Client: A tryptophan sits on a helix in the binding site of this BON domain-containing protein, from Bacteria candidate phyla. How does my 63-residue minibinder meet it?

Target: MTTAAMVGAAAALVAAGCTMGAQTMEQALAFQRWRRCNTFATITLQRIDLDGRVIVTGGETEQGRFLECMATEAREQQRSKPDLVVPAPVVNPLPR

Starting binder: SEEEQRLSNNIQEAKLLIPFLGKEGAIAEIKEQKSEMIKLADPEEAKRIKESEAILIKIIKSQ

The two are predicted to dock like this:
Amino acid sequence: MTTAAMVGAAAALVAAGCTMGAQTMEQALAFQRWRRCNTFATITLQRIDLDGRVIVTGGETEQGRFLECMATEAREQQRSKPDLVVPAPVVNPLPR
Amino acid sequence: SEEEQRLSNNIQEAKLLIPFLGKEGAIAEIKEQKSEMIKLADPEEAKRIKESEAILIKIIKSQ
């Protein structure tokens, strides 16, 4: 239950009944993108909307790399799911 | 303060992990993320990261 394999369960979120908290396939895929693009733990998740829009907090230095990664991950997901609509992420600034 | 705001944001994030991963999955994710942060941190920052991890885990368990 606590293994890292349950982190990979984002792929299993498309399997029936594996995760109590996933709301939509769009949200599950968005969560996967955020996790993959937050390799340095510098981008804080604020929410994921039902349509898969990702809202995060991050500094200006981290924004460019993060947004570029999110776009790349979205293109990869759209390659295997051509009908997937991926809303643009929103990055809110850190407190001064 | 900035430190208080960062902690508040981290708490909000931790709670958001629960719908996607469950309580135990959220705890594992936080441990993994903090482990990555610790690899890059000096000893004083590593101590602060471990303290933050403990706070976040306690909060998740209370949900």

Consultant: That is target Trp34. Your first helix lies across it and target Phe31 and Leu45, while your second reaches target Arg35. All structures and shifts in binding here are computed predictions, unchecked by measurement. Each mutant is compared with the template, the best binder so far.

Client: What do Gln12Asn, Leu16Glu and Leu17Met do?

Consultant: The mutant scores far below the template and cannot be placed reliably. Binder Leu16 originally meets target Leu45 and Gln46, and Leu17 meets target Phe31 and Trp34. Charge beside this greasy patch may be costly.

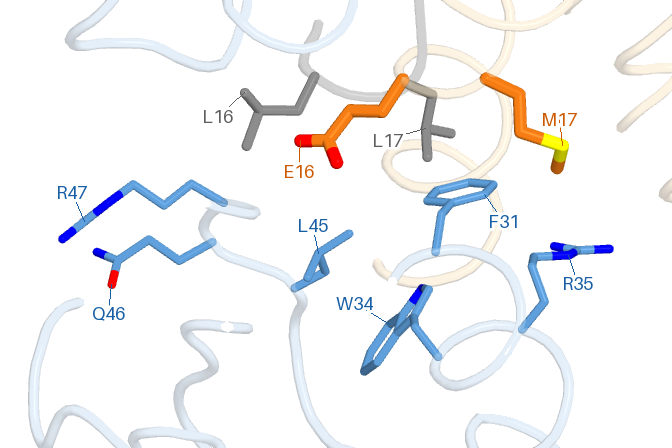
Leu16Glu and Leu17Met near target Phe31, Trp34 and Leu45, with old side chains gray, new ones orange and target residues blue. In every panel, a dashed line is a polar contact in that particular model; the description keeps to bonds found in a majority of the models.

Client: And Gln5Glu, Leu21Thr and Glu29Asn?

Consultant: Together they score far below, with no dependable pose. The original residues touch target Pro95, touch target Phe31 and form a salt bridge with target Arg35, respectively. Neutral asparagine cannot keep that bridge, though the mutations' effects are inseparable.

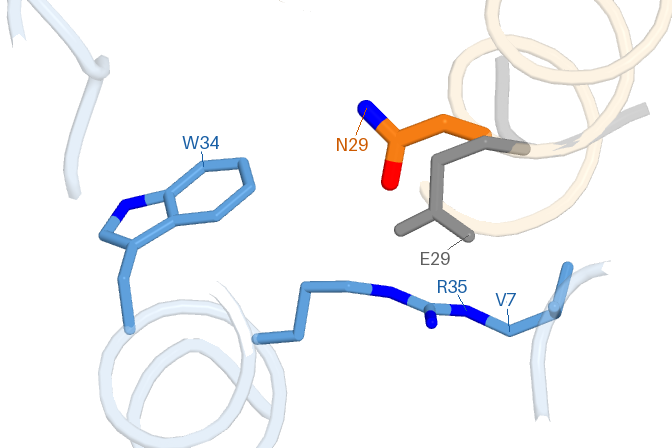
Glu29Asn near target Trp34 and Arg35, overlaid on the earlier pose.

Client: What about Glu13Met, Leu16Val and Pro19Ser?

Consultant: This mutant scores above the template and replaces it. Binder Met13 gives up glutamate's hydrogen bond to the target Leu45 backbone but still touches target Trp34, Thr44 and Leu45, plausibly suiting them better uncharged. Val16 keeps only target Leu45. Ser19, which has the backbone NH that proline lacks, makes a backbone hydrogen bond with target Gly21. The pose also shifts, so credit is shared.

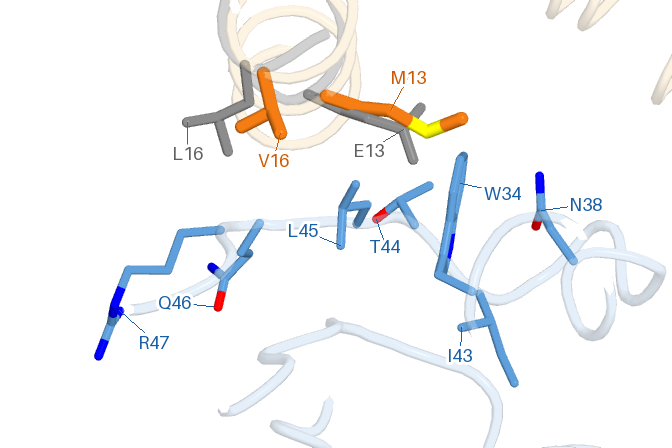
Glu13Met and Leu16Val near target Trp34, Thr44 and Leu45.

Client: Gln33Ile, on the second helix?

Consultant: It scores below the new template. Binder Gln33 rests against target Trp34 and hydrogen-bonds to target Asn38. Isoleucine has no polar tip and only grazes that asparagine, which probably explains the drop.

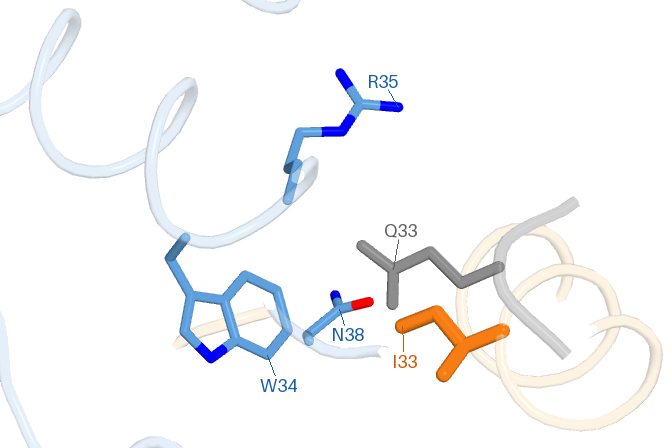
Gln33Ile near target Trp34 and Asn38.

Client: Phe20Leu, Gln33Phe and Ile49Val?

Consultant: Far below is where they score, and the pose is uncertain. Binder Phe20 spans target Ala22, Gln27, Phe31 and Ile48, which leucine may be too small to cover. Phe33 also cannot supply glutamine's hydrogen bond.

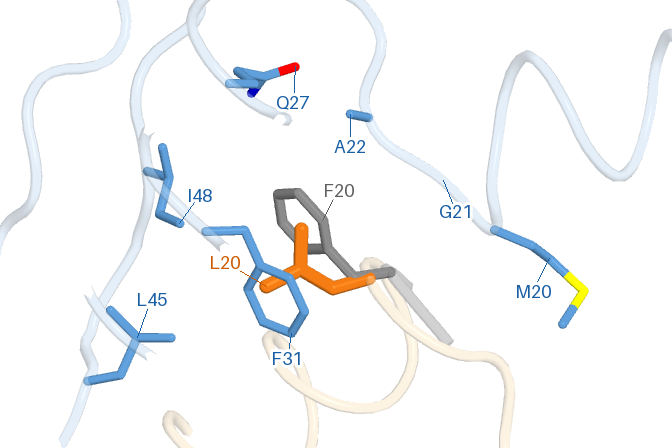
Phe20Leu near target Ala22, Gln27, Phe31 and Ile48, overlaid on the earlier pose.

Client: How do Met13Arg, Val16Leu and Lys61Glu fare?

Consultant: They score far below, without a trustworthy placement. Leu16 is tolerated in the starting binder and Lys61 has no stable target contact, so I suspect the long, charged arginine beside target Trp34 and Leu45.

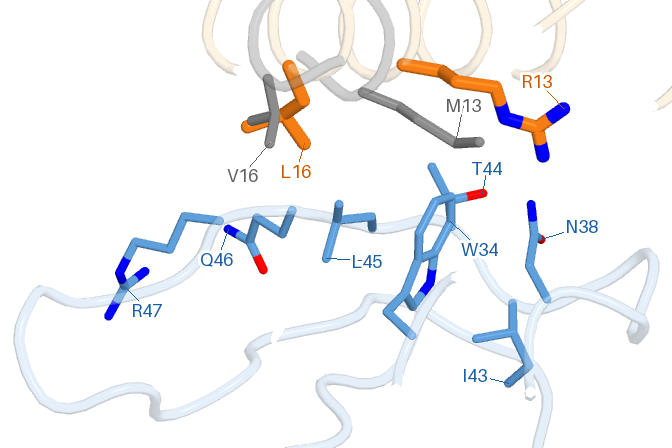
Met13Arg and Val16Leu near target Trp34, Thr44 and Leu45.

Client: Asn10Phe?

Consultant: It scores far above the template and is carried forward. Asparagine only brushes target Thr44, whereas the ring lies against it. Binder Met13 and Ile30 gain contact with target Phe40, and binder Gln33 trades its hydrogen bond with target Asn38 for one to the Thr39 backbone. The ring seems to help seat this target loop.

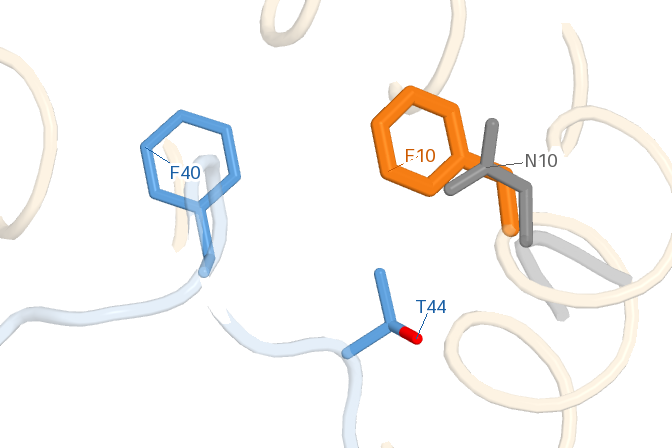
Asn10Phe near target Phe40 and Thr44.

Client: Asn9His, Ser19Tyr and Gln33Glu?

Consultant: The trio scores far below, and no clear pose emerges. In the template, binder Asn9 touches target Thr44 and Thr57, Ser19 meets target Gly21, and Gln33 bonds to the target Thr39 and Phe40 backbone. Glutamate cannot donate hydrogen bonds, and the larger rings may crowd their sites.

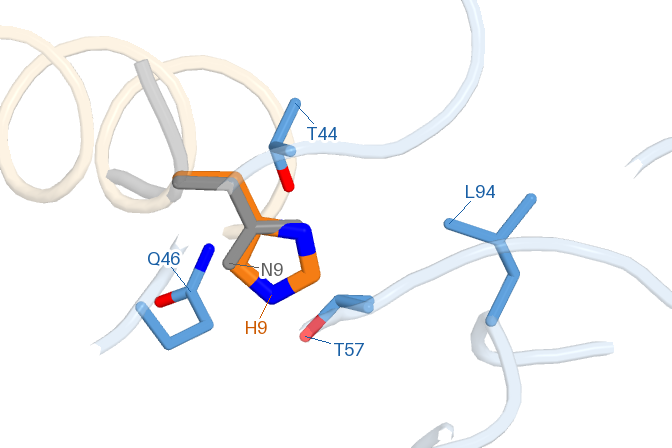
Asn9His near target Thr44 and Thr57, overlaid on the earlier pose.

Client: Phe10Asn, Ser19Thr and Met37Phe?

Consultant: These score far below the template. Binder Asn10 and Thr19 merely skim target Thr44 and Gly21, while position 37 swaps target Asn38, Phe40 and Ala41 for Thr39. Binder Met13 and Ile30 lose target Phe40, consistent with undoing the ring's earlier benefit.

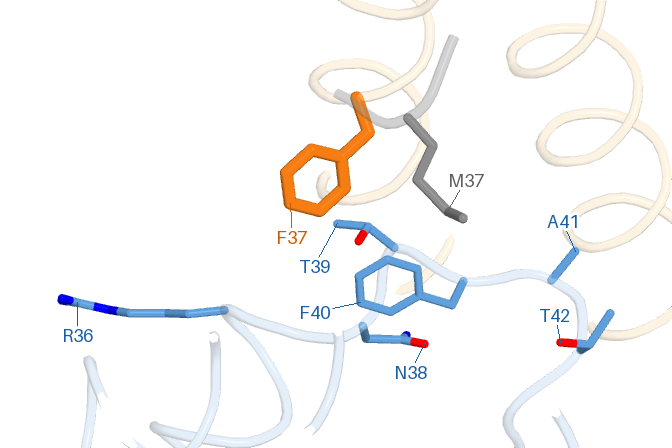
Met37Phe near target Asn38, Thr39, Phe40 and Ala41.

Client: Leu17Phe, Ile30Leu and Glu36Gln?

Consultant: The combination scores far below. Binder Phe17 adds target Leu45 to its contacts and Leu30 retains target Phe40, but Gln36 leaves target Asn38. Binder Gln33 loses both hydrogen bonds to the loop backbone, which may outweigh the added packing.

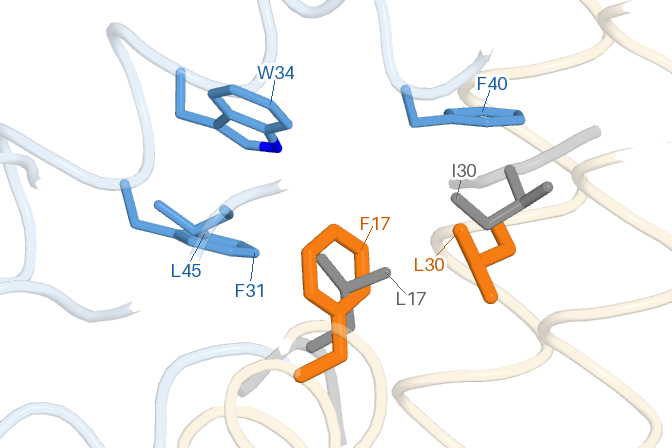
Leu17Phe and Ile30Leu near target Phe31, Trp34, Phe40 and Leu45.

Client: Gln33Asn?

Consultant: That one mutation scores far below the template. The binder adopts another pose, with Asn33 bonding to target Arg36 instead of the Thr39 and Phe40 backbone. One carbon shorter, the amide apparently cannot reach its old partners.

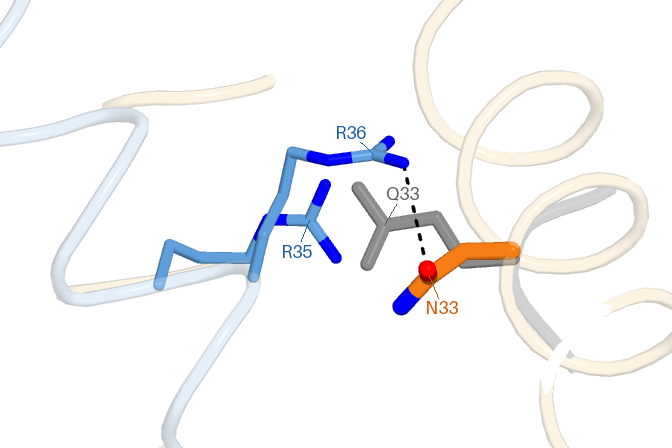
Gln33Asn near target Arg35 and Arg36, with the old binder overlaid on the new pose.

Client: Phe10Trp?

Consultant: It scores about level with the template, so Phe10 stays. Either ring covers target Thr44. Binder Asn9 leaves that threonine and bonds to target Gln46, and binder Glu2 reaches target Pro95 and Arg96, with no evident net benefit.

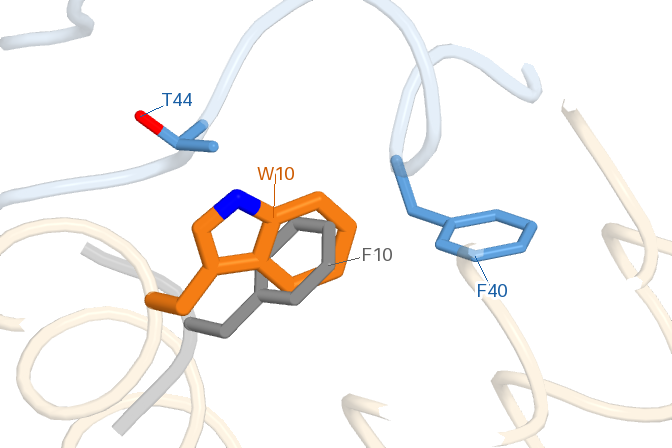
Phe10Trp near target Phe40 and Thr44.

Client: Leu17Met, Glu36Phe and Leu56Tyr?

Consultant: Their score falls far below, and the binder docks differently. Its residue 17 moves from target Phe31 and Trp34 to Arg35, residue 36 leaves target Asn38, and residue 56 loses target Phe40. Giving up both aromatic patches is a likely cost.

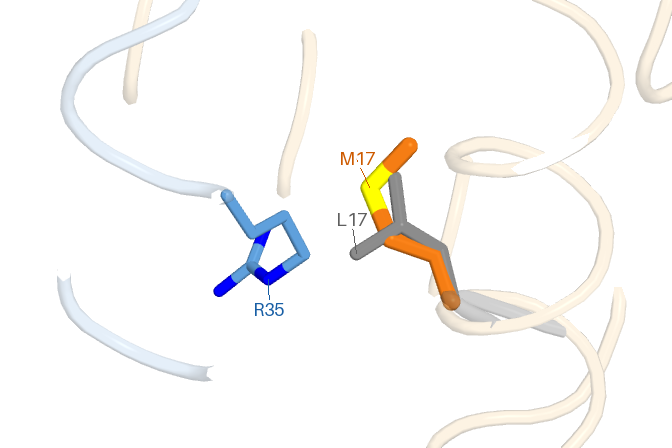
Leu17Met near target Arg35, with the old binder overlaid on the new pose.

Client: Leu17Ile, Glu29Gln and Arg48Gln?

Consultant: This set scores far below the template. Binder Ile17 keeps both aromatic partners, but Gln29 reduces the salt bridge with target Arg35 to a hydrogen bond. Binder Gln48 loses arginine's bond to the target Ala41 backbone, and the pose shifts. Weakened polar anchors may be responsible.

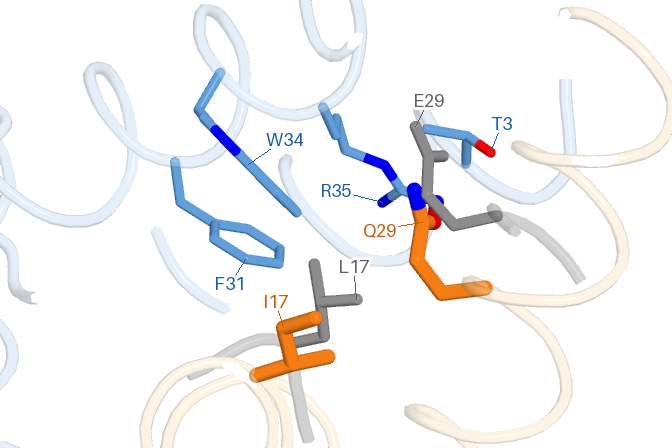
Glu29Gln and Leu17Ile near target Phe31, Trp34 and Arg35.

Client: Met13Phe, Ser19Gln and Phe20Glu?

Consultant: With no credible pose, the mutant scores far below. Glu20 replaces a ring that meets target Phe31 and Ile48 with a charge, probably a poor match. Rigid Phe13 may also fit badly where methionine bends between target Phe40, Thr44 and Leu45.

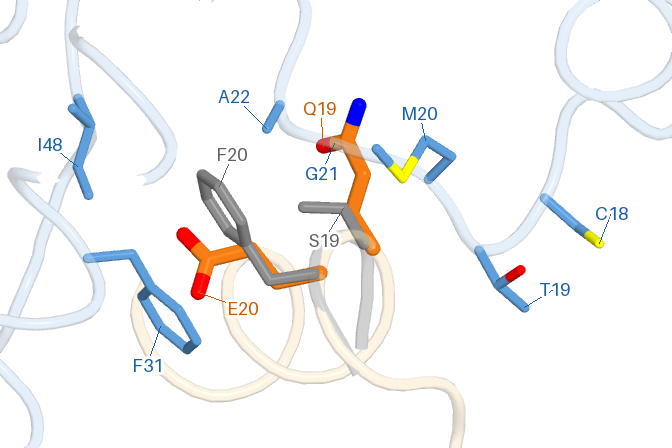
Phe20Glu and Ser19Gln near target Gly21, Phe31 and Ile48, overlaid on the earlier pose.

Client: Ile30Leu by itself?

Consultant: It scores below the template. Leucine still touches target Phe40, but binder Lys34 loses that ring and binder Gln33 loses both loop hydrogen bonds, despite new contacts elsewhere. Isoleucine's branching may hold the loop in a better position.

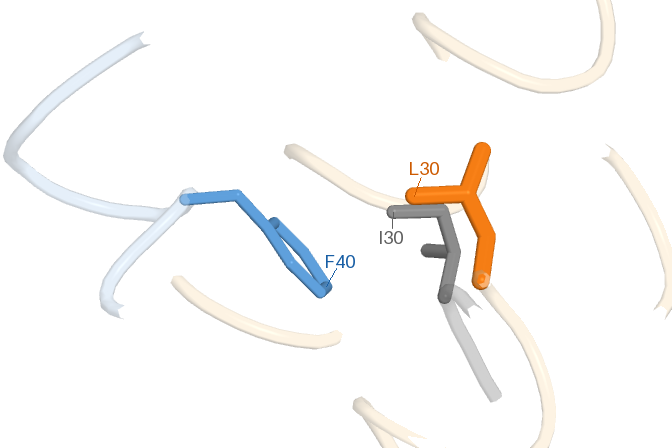
Ile30Leu near target Phe40.

Client: Which design ranks highest overall?

Consultant: The one carrying Asn10Phe, Glu13Met, Leu16Val and Pro19Ser. It scores far above the start, with a confidently predicted interface.

Final binder: SEEEQRLSNFIQMAKVLISFLGKEGAIAEIKEQKSEMIKLADPEEAKRIKESEAILIKIIKSQ

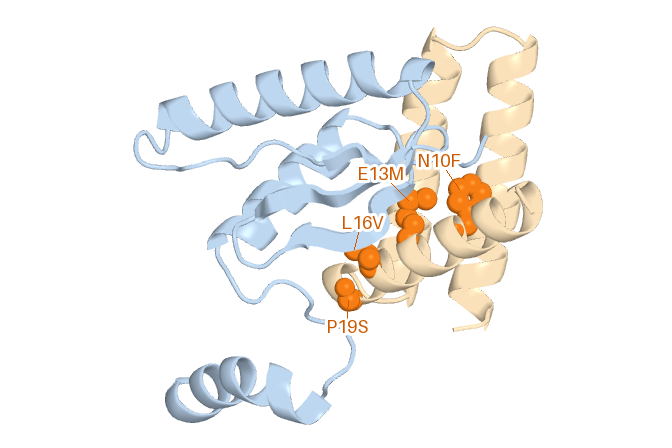
The final complex, with the target pale blue, the binder pale orange and side chains that differ from the start as orange spheres.

Client: So what does this target want?

Consultant: The predictions favor an aromatic ring at binder position 10 against target Thr44, isoleucine at 30 against target Phe40, and glutamine at 33 bonding to that loop's backbone. Single mutations support all three.

Combined mutations give softer evidence for hydrophobic binder Met13, Val16, Leu17 and Phe20 across target Leu45, Trp34 and Phe31, with small Ser19 beside target Gly21. They also favor keeping binder Glu29 paired with target Arg35, and binder Arg48 reaching target Ala41. Avoid charge at binder positions 13, 16 and 20, and shortening residue 33 or removing its amide.